Designing a minibinder against a Suppressor of fused-like protein

The target is a Suppressor of fused-like domain-containing protein from Nocardia.

Target sequence: MKFYKIYPECPAGFEGVEWDESFDPPRQISAHLIFAAPVFAELITSYGGAFAVTEPLAEALAKSGLTGFQFGPLSGEISPDLSKDTPPFEIPALRGLVITGRALADDFGVKMLGLLILSERAVDFLTMRNESFGKYVYELS

Starting binder sequence: MTKEDLIKLLEDSGEDFLAKVARKEFSKGETLEEVLEGFKDAYITQYGSFEAFKEAYNKDPDKVYNKDLAKVLIEYNQ

Predicted starting complex, target first:
């Protein structure tokens, strides 16, 4: 099965992430994200490697039969230090995307420091839903 | 550079968590190159591309997370 590395949109800076270190790599429990830019993608990451998805994508993923994820608590706020050049924006409804899968085995996996690894069928699912996802997809090398 | 050189750089720069991560990967048999690629991937995610990361570093290294590690990654990729 072919796999890809994903560099998702990263609109959130520093965050508070609770990690379950009984897993290798550590597994996300919850996250509080501080947004410095508007969210344009349905799957996002943050500095430090926490992941989130919009509620519509979470619903689609829940029905997909894809492996290697579950959902968890997520909260967010807009950074108090926004640039004056940043237009006002709202944070969409998001869920924490908890990666539970093994990279290069499950459809969703993570390597050290929050590198997201997706199977070809996970990439196909996401790009068929929204073709702009393809701009975050890279060959493993 | 050696695996021990990287560990010392991380510890000396106050990155005890990243040093722990690197030691763990080395104990699992990852090479120095594989671990450096993992750190590089984290910067690419934050900045959008390696080129954007390098540009940010060259503009103001003090505003890039861990300028000492960033310098190593830029040199590693030349």
């Amino acid at each position: 099965m072919k796999f890809y590395k994903i560099y998702p949109e990263c609109p959130a800076g520093f965050e508070g992430v609770e990690w379950d270190e009984s897993f290798d790599p550590p597994r996300q429990i919850s996250a509080h994200l501080i947004f410095a830019a508007p969210v344009f993608a349905e799957l996002i990451t943050s500095y430090g490697g926490a992941f989130a998805v919009t509620e519509p994508l979470a619903e689609a993923l829940a029905k997909s039969g894809l492996t290697g994820f579950q959902f968890g608590p997520l909260s967010g706020e807009i950074s108090p230090d926004l640039s004056k050049d940043t237009p006002p924006f709202e944070i969409p409804a998001l869920r924490g995307l908890v990666i539970t899968g093994r990279a290069l085995a499950d459809d969703f996996g993570v390597k050290m420091l929050g590198l997201l690894i997706l199977s070809e069928r996970a990439v196909d699912f996401l790009t068929m839903r929204n073709e702009s996802f393809g701009k975050y997809v890279y060959e493993l090398s | 550079m050696t695996k021990e050189d990287l560990i010392k750089l991380l510890e000396d720069s106050g990155e005890d968590f990243l040093a722990k991560v690197a030691r763990k990967e080395f104990s699992k048999g990852e090479t120095l190159e594989e671990v450096l690629e993992g750190f590089k991937d984290a910067y690419i995610t934050q900045y959008g591309s390696f080129e954007a990361f390098k540009e940010a570093y060259n503009k103001d290294p003090d505003k890039v997370y861990n300028k000492d590690l960033a310098k190593v990654l830029i040199e590693y990729n030349q």

Every structure and effect described here is computed, and none has been confirmed by experiment.

The first variant swaps Phe39 in binder helix 3 for serine, and the binder ends up with far worse predicted binding. The phenyl ring lies against the target's Met112 and Leu113, whereas serine makes no lasting contact. A small polar group probably leaves these hydrophobic side chains uncovered. The starting design remains the template, the best design so far on which each variant is built.

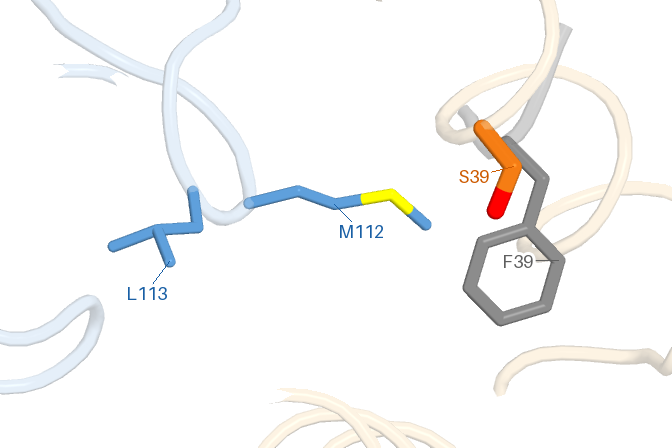
Phe39Ser is shown with the old side chain in gray, the new one in orange, and target Met112 and Leu113 in blue. Each close-up shows one of several predicted models, with close polar atoms joined by dashes; the text goes by what most predictions agree on, which may be fewer bonds.

The thing to know about Lys24Arg, in helix 2, is that it leaves the predicted interaction about as strong as before. Both side chains rest against the target's Asp24 and form a salt bridge with it. Arginine adds hydrogen bonds to the backbone of target Glu21 and Phe23, without evident benefit. The template keeps lysine.

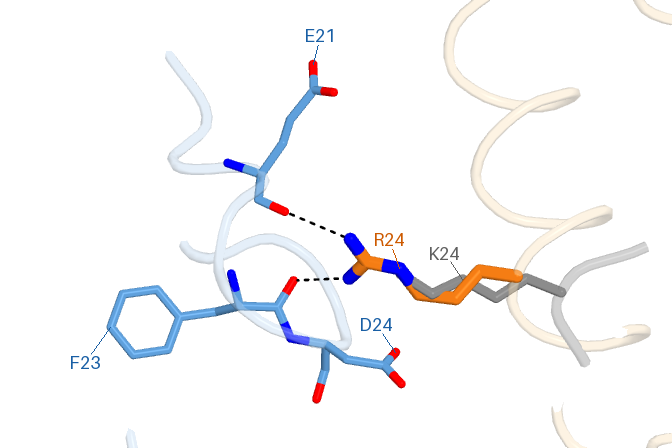
Lys24Arg is shown with target Glu21, Phe23 and Asp24.

With Val35Leu, in helix 3, the binder is predicted to hold the target less tightly. Valine only grazes target Met112, while the longer leucine settles against it. The added bulk may disturb the fit of neighbouring side chains, and the swap is dropped.

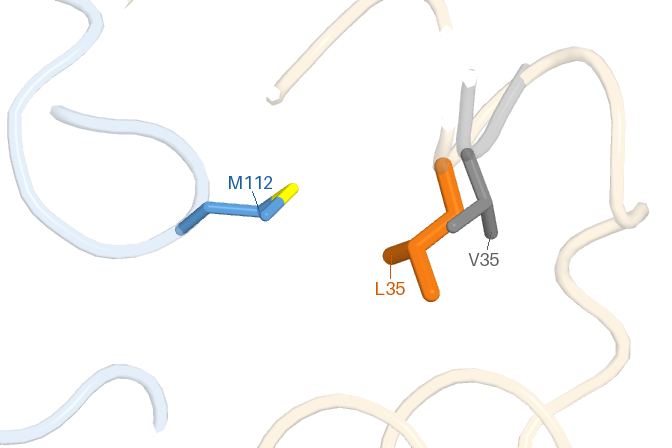
Val35Leu is shown beside target Met112.

As for Asp41Pro, also in helix 3, modelled binding ends up far worse. The aspartate forms a salt bridge with target Lys5, hydrogen bonds to Tyr7, and lies against Tyr7 and Leu115. The proline variant cannot be placed reliably on the target. Proline offers neither polar interaction and may also distort the helix, so Asp41 stays.

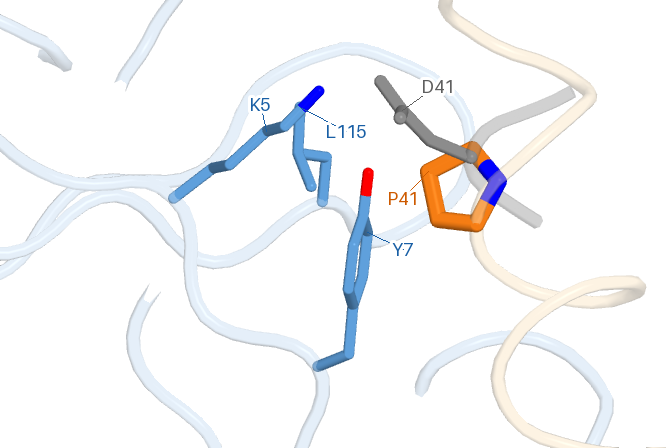
Asp41Pro is overlaid on the template's pose, with target Lys5, Tyr7 and Leu115.

Combining Lys28Tyr, Asp41Ile and Thr45Trp greatly weakens the predicted interaction, leaving the binder's position uncertain. The swaps remove the charges that pair with target Asp24 and Lys5, and put a large ring where threonine only brushes the target. Any of these could contribute, and none is kept.

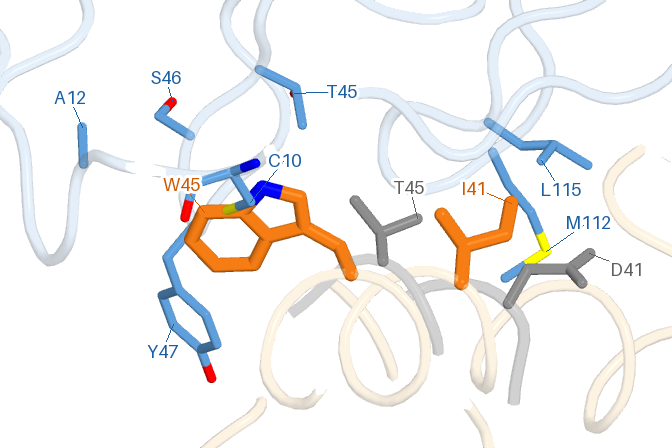
Thr45Trp and Asp41Ile are overlaid on the template's pose, near target Cys10, Tyr47, Met112 and Leu115.

With Gly38Ile, Thr45Tyr and Gln46Phe, the binder is expected to bind far less tightly. In the template, binder Gly38 skims target Met112, binder Thr45 skims the region around target Tyr7, and binder Gln46 rests on target Tyr47. Enlarging all three may crowd this face of helix 3, but no dependable arrangement emerges to show it. The template stands.

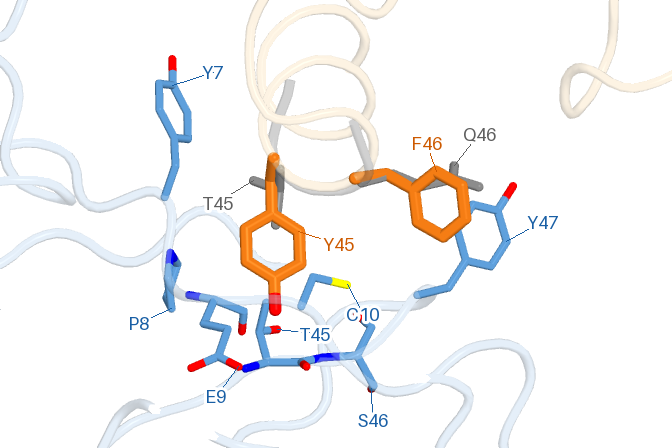
Thr45Tyr and Gln46Phe are overlaid on the template's pose, near target Tyr7, Pro8, Cys10 and Tyr47.

As for Gln46Arg, the binder ends up with better predicted binding. Arginine keeps the contact with target Tyr47 and adds a hydrogen bond to that residue's backbone. Its long chain and hydrogen-donating tip plausibly suit a loop that offers both a ring and a carbonyl. This variant becomes the template.

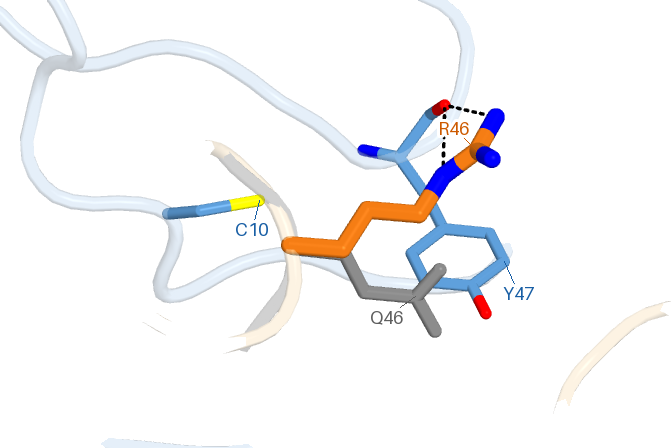
Gln46Arg is shown with target Cys10 and Tyr47.

Together, Phe17Leu, Gly48Val and Tyr65Phe weaken the computed interaction. Leu17 meets target Trp19, Glu21, Pro26 and Leu113, where phenylalanine only grazed Leu113. However, binder residue 65 loosens its contact with target Tyr47, and residue 48 stays out of contact. Elsewhere, binder Val21 and Phe39 lose target Leu113, and Asp41 no longer lies against Tyr7. New contacts with target Pro26, Tyr7 and Cys10 apparently fail to compensate, and the swaps are discarded.

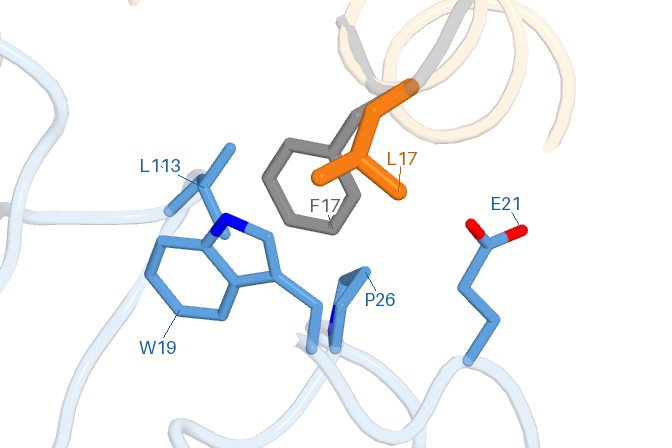
Phe17Leu is shown with the template overlaid on the new pose, beside target Trp19, Glu21, Pro26 and Leu113.

With Asp5Glu, in helix 1, the binder is predicted to bind about as tightly as before. The charge is preserved and neither residue steadily touches the target. The template is unchanged.

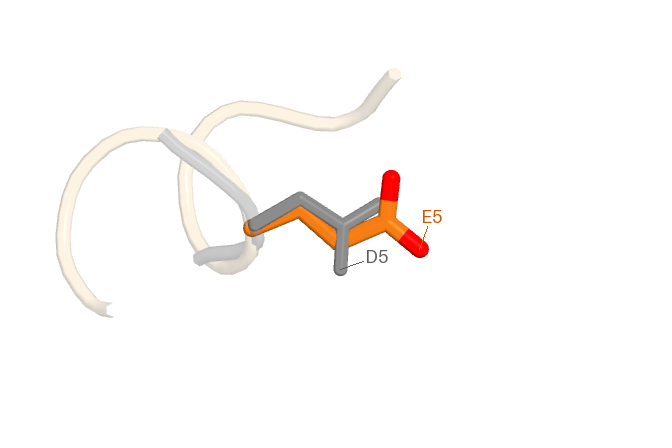
Asp5Glu is shown with no target residue close enough to draw.

As for Glu55Lys, in helix 4, predicted binding ends up about the same. Neither side chain engages the target, which probably explains why reversing the charge matters so little. The template retains Glu55.

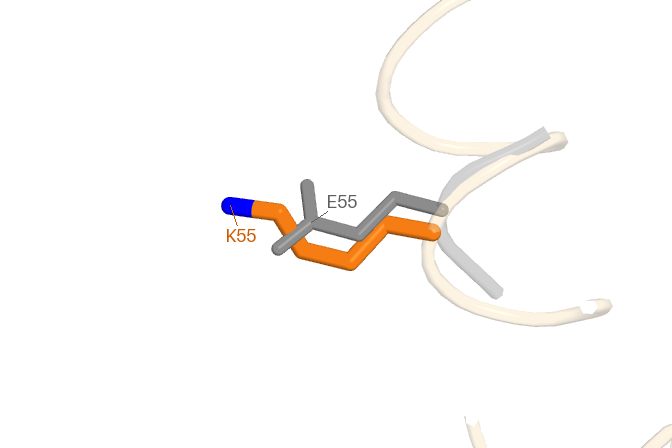
Glu55Lys is shown without any target residue in drawing range.

The thing to know about Thr45Gln is that it weakens the modelled interaction. The binder's threonine lightly touches target Tyr7, Pro8, Cys10 and Thr45. Glutamine presses against Tyr7 and hydrogen bonds to the backbone of target Gly114. These apparent gains do not explain the decline, though burying a longer polar chain may carry a cost. Threonine stays.

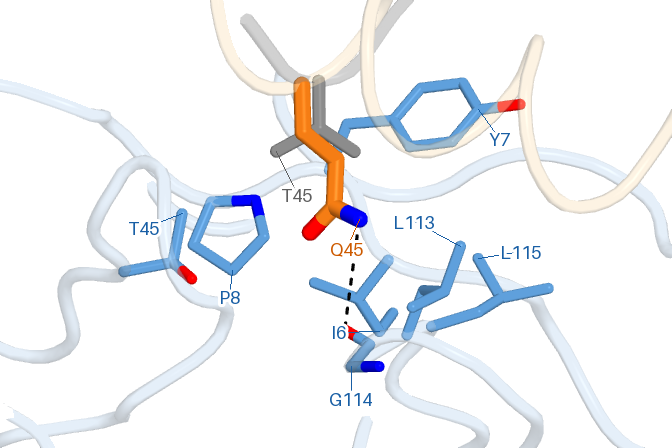
Thr45Gln is shown among target residues including Tyr7, Pro8 and Gly114.

With Arg46Asn, the binder is expected to bind about as tightly as the template. Asparagine still rests on target Tyr47 but lacks the backbone hydrogen bond, while binder Lys24 regains a salt bridge with target Asp24. Neither arginine's charge nor its hydrogen bond therefore seems indispensable. The template keeps Arg46.

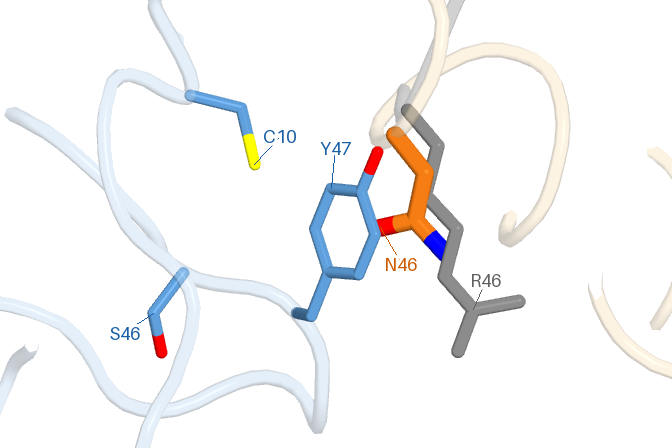
Arg46Asn is shown with target Cys10, Ser46 and Tyr47.

As for Asp41Ile on its own, predicted binding ends up far worse. Isoleucine still lies against target Tyr7 and Leu115, but the salt bridge to Lys5 and the hydrogen bond to Tyr7 vanish. Binder Ala42 and Thr45 gain contacts, while Leu18 loses target Leu113, and Val21 and Phe39 lose Met112. The aspartate's polar bonds thus seem to help position the whole interface, and it is retained.

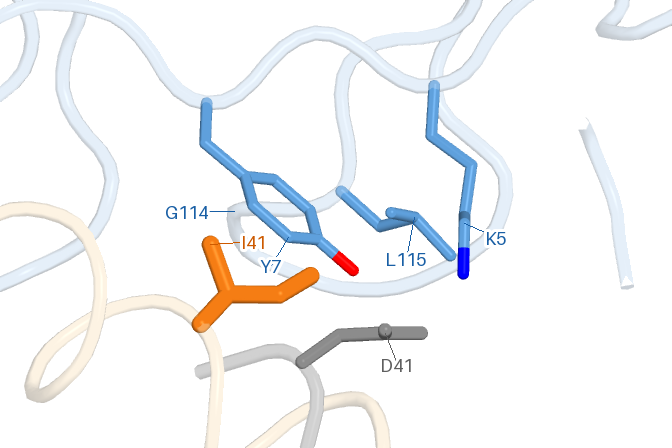
Asp41Ile is shown with target Lys5, Tyr7, Gly114 and Leu115.

The thing to know about Ala19Val, in helix 2, is that it strengthens the predicted interaction. Neither residue makes a lasting contact with the target, so the contacts offer no explanation. Valine might improve the binder's internal packing. This variant becomes the template.

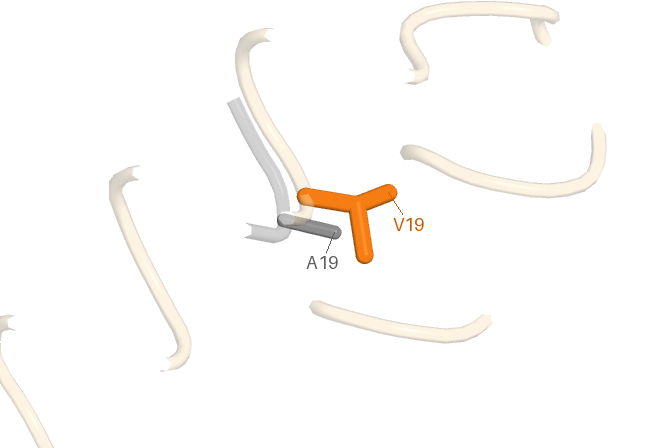
Ala19Val is shown with no target residue near enough to appear.

With Ala22Val, Phe26Leu and Tyr76Leu, the binder is modelled as binding less tightly. None of these positions engages the target, yet binder Leu18 and Val21 lose target Leu113, even as Arg46 recovers its intermittent hydrogen bond to Tyr47. Altered internal packing may shift helix 2. The swaps are left behind.

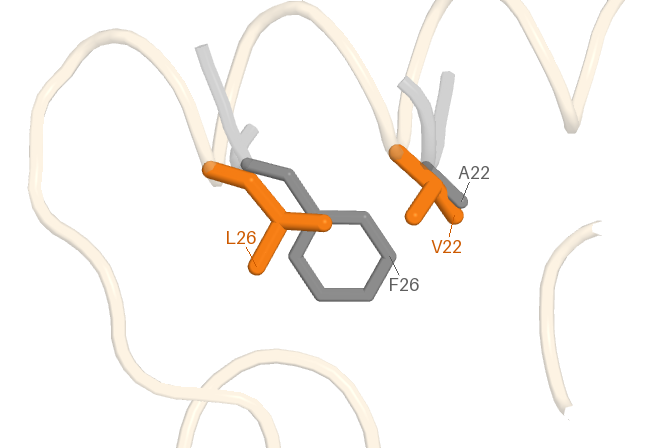
Ala22Val and Phe26Leu are shown without any target residue in drawing range.

As for Glu30Ala, Glu55Lys and Asn66Gly together, the binder ends up with better predicted binding. Positions 30 and 66 lie in loops, and none of the three steadily touches the target before or after. Elsewhere, binder Phe17 settles against target Leu113, and Arg46 hydrogen bonds to the backbone of both Tyr47 and Leu113. The effect seems indirect and cannot be assigned to one swap, although Glu55Lys alone made little difference earlier. All three enter the template.

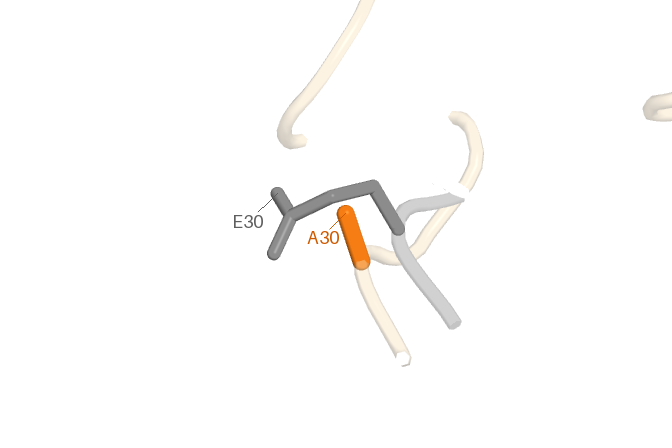
Glu30Ala is shown with no target residue close enough to draw.

The best design overall carries Ala19Val, Glu30Ala, Gln46Arg, Glu55Lys and Asn66Gly. It is predicted to bind far better than the starting design, with a confidently modelled interface.

Final binder sequence: MTKEDLIKLLEDSGEDFLVKVARKEFSKGATLEEVLEGFKDAYITRYGSFEAFKKAYNKDPDKVYGKDLAKVLIEYNQ

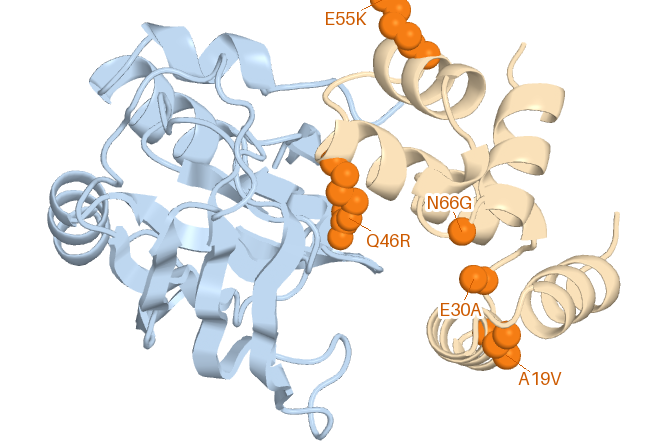
The whole final complex is shown with the target in pale blue, the binder in pale orange, and side chains that differ from the start as orange spheres.

The predictions favor a binder that covers the target's Met112 and Leu113 with hydrophobic side chains, here Phe39 supported by Phe17, Leu18, Val21 and Ala42. They also favor aspartate at binder position 41, bonded to target Lys5 and Tyr7, with Ile44 resting on the same tyrosine. Binder position 46 suits a polar residue that can lie against target Tyr47: arginine improves on glutamine, and asparagine does about as well as arginine. Along helix 2, Lys20 and Lys28 pair with target Glu21 and Asp24, though neither is tested alone.

The predictions most clearly disfavor replacing Phe39 with a small polar residue or Asp41 with a nonpolar one. Larger side chains at binder positions 35 and 45 also fare worse, even when they add contacts. Swaps away from the interface can help or harm, and the modelled binder does worse wherever it gives up part of its hydrophobic cover over target Met112 and Leu113.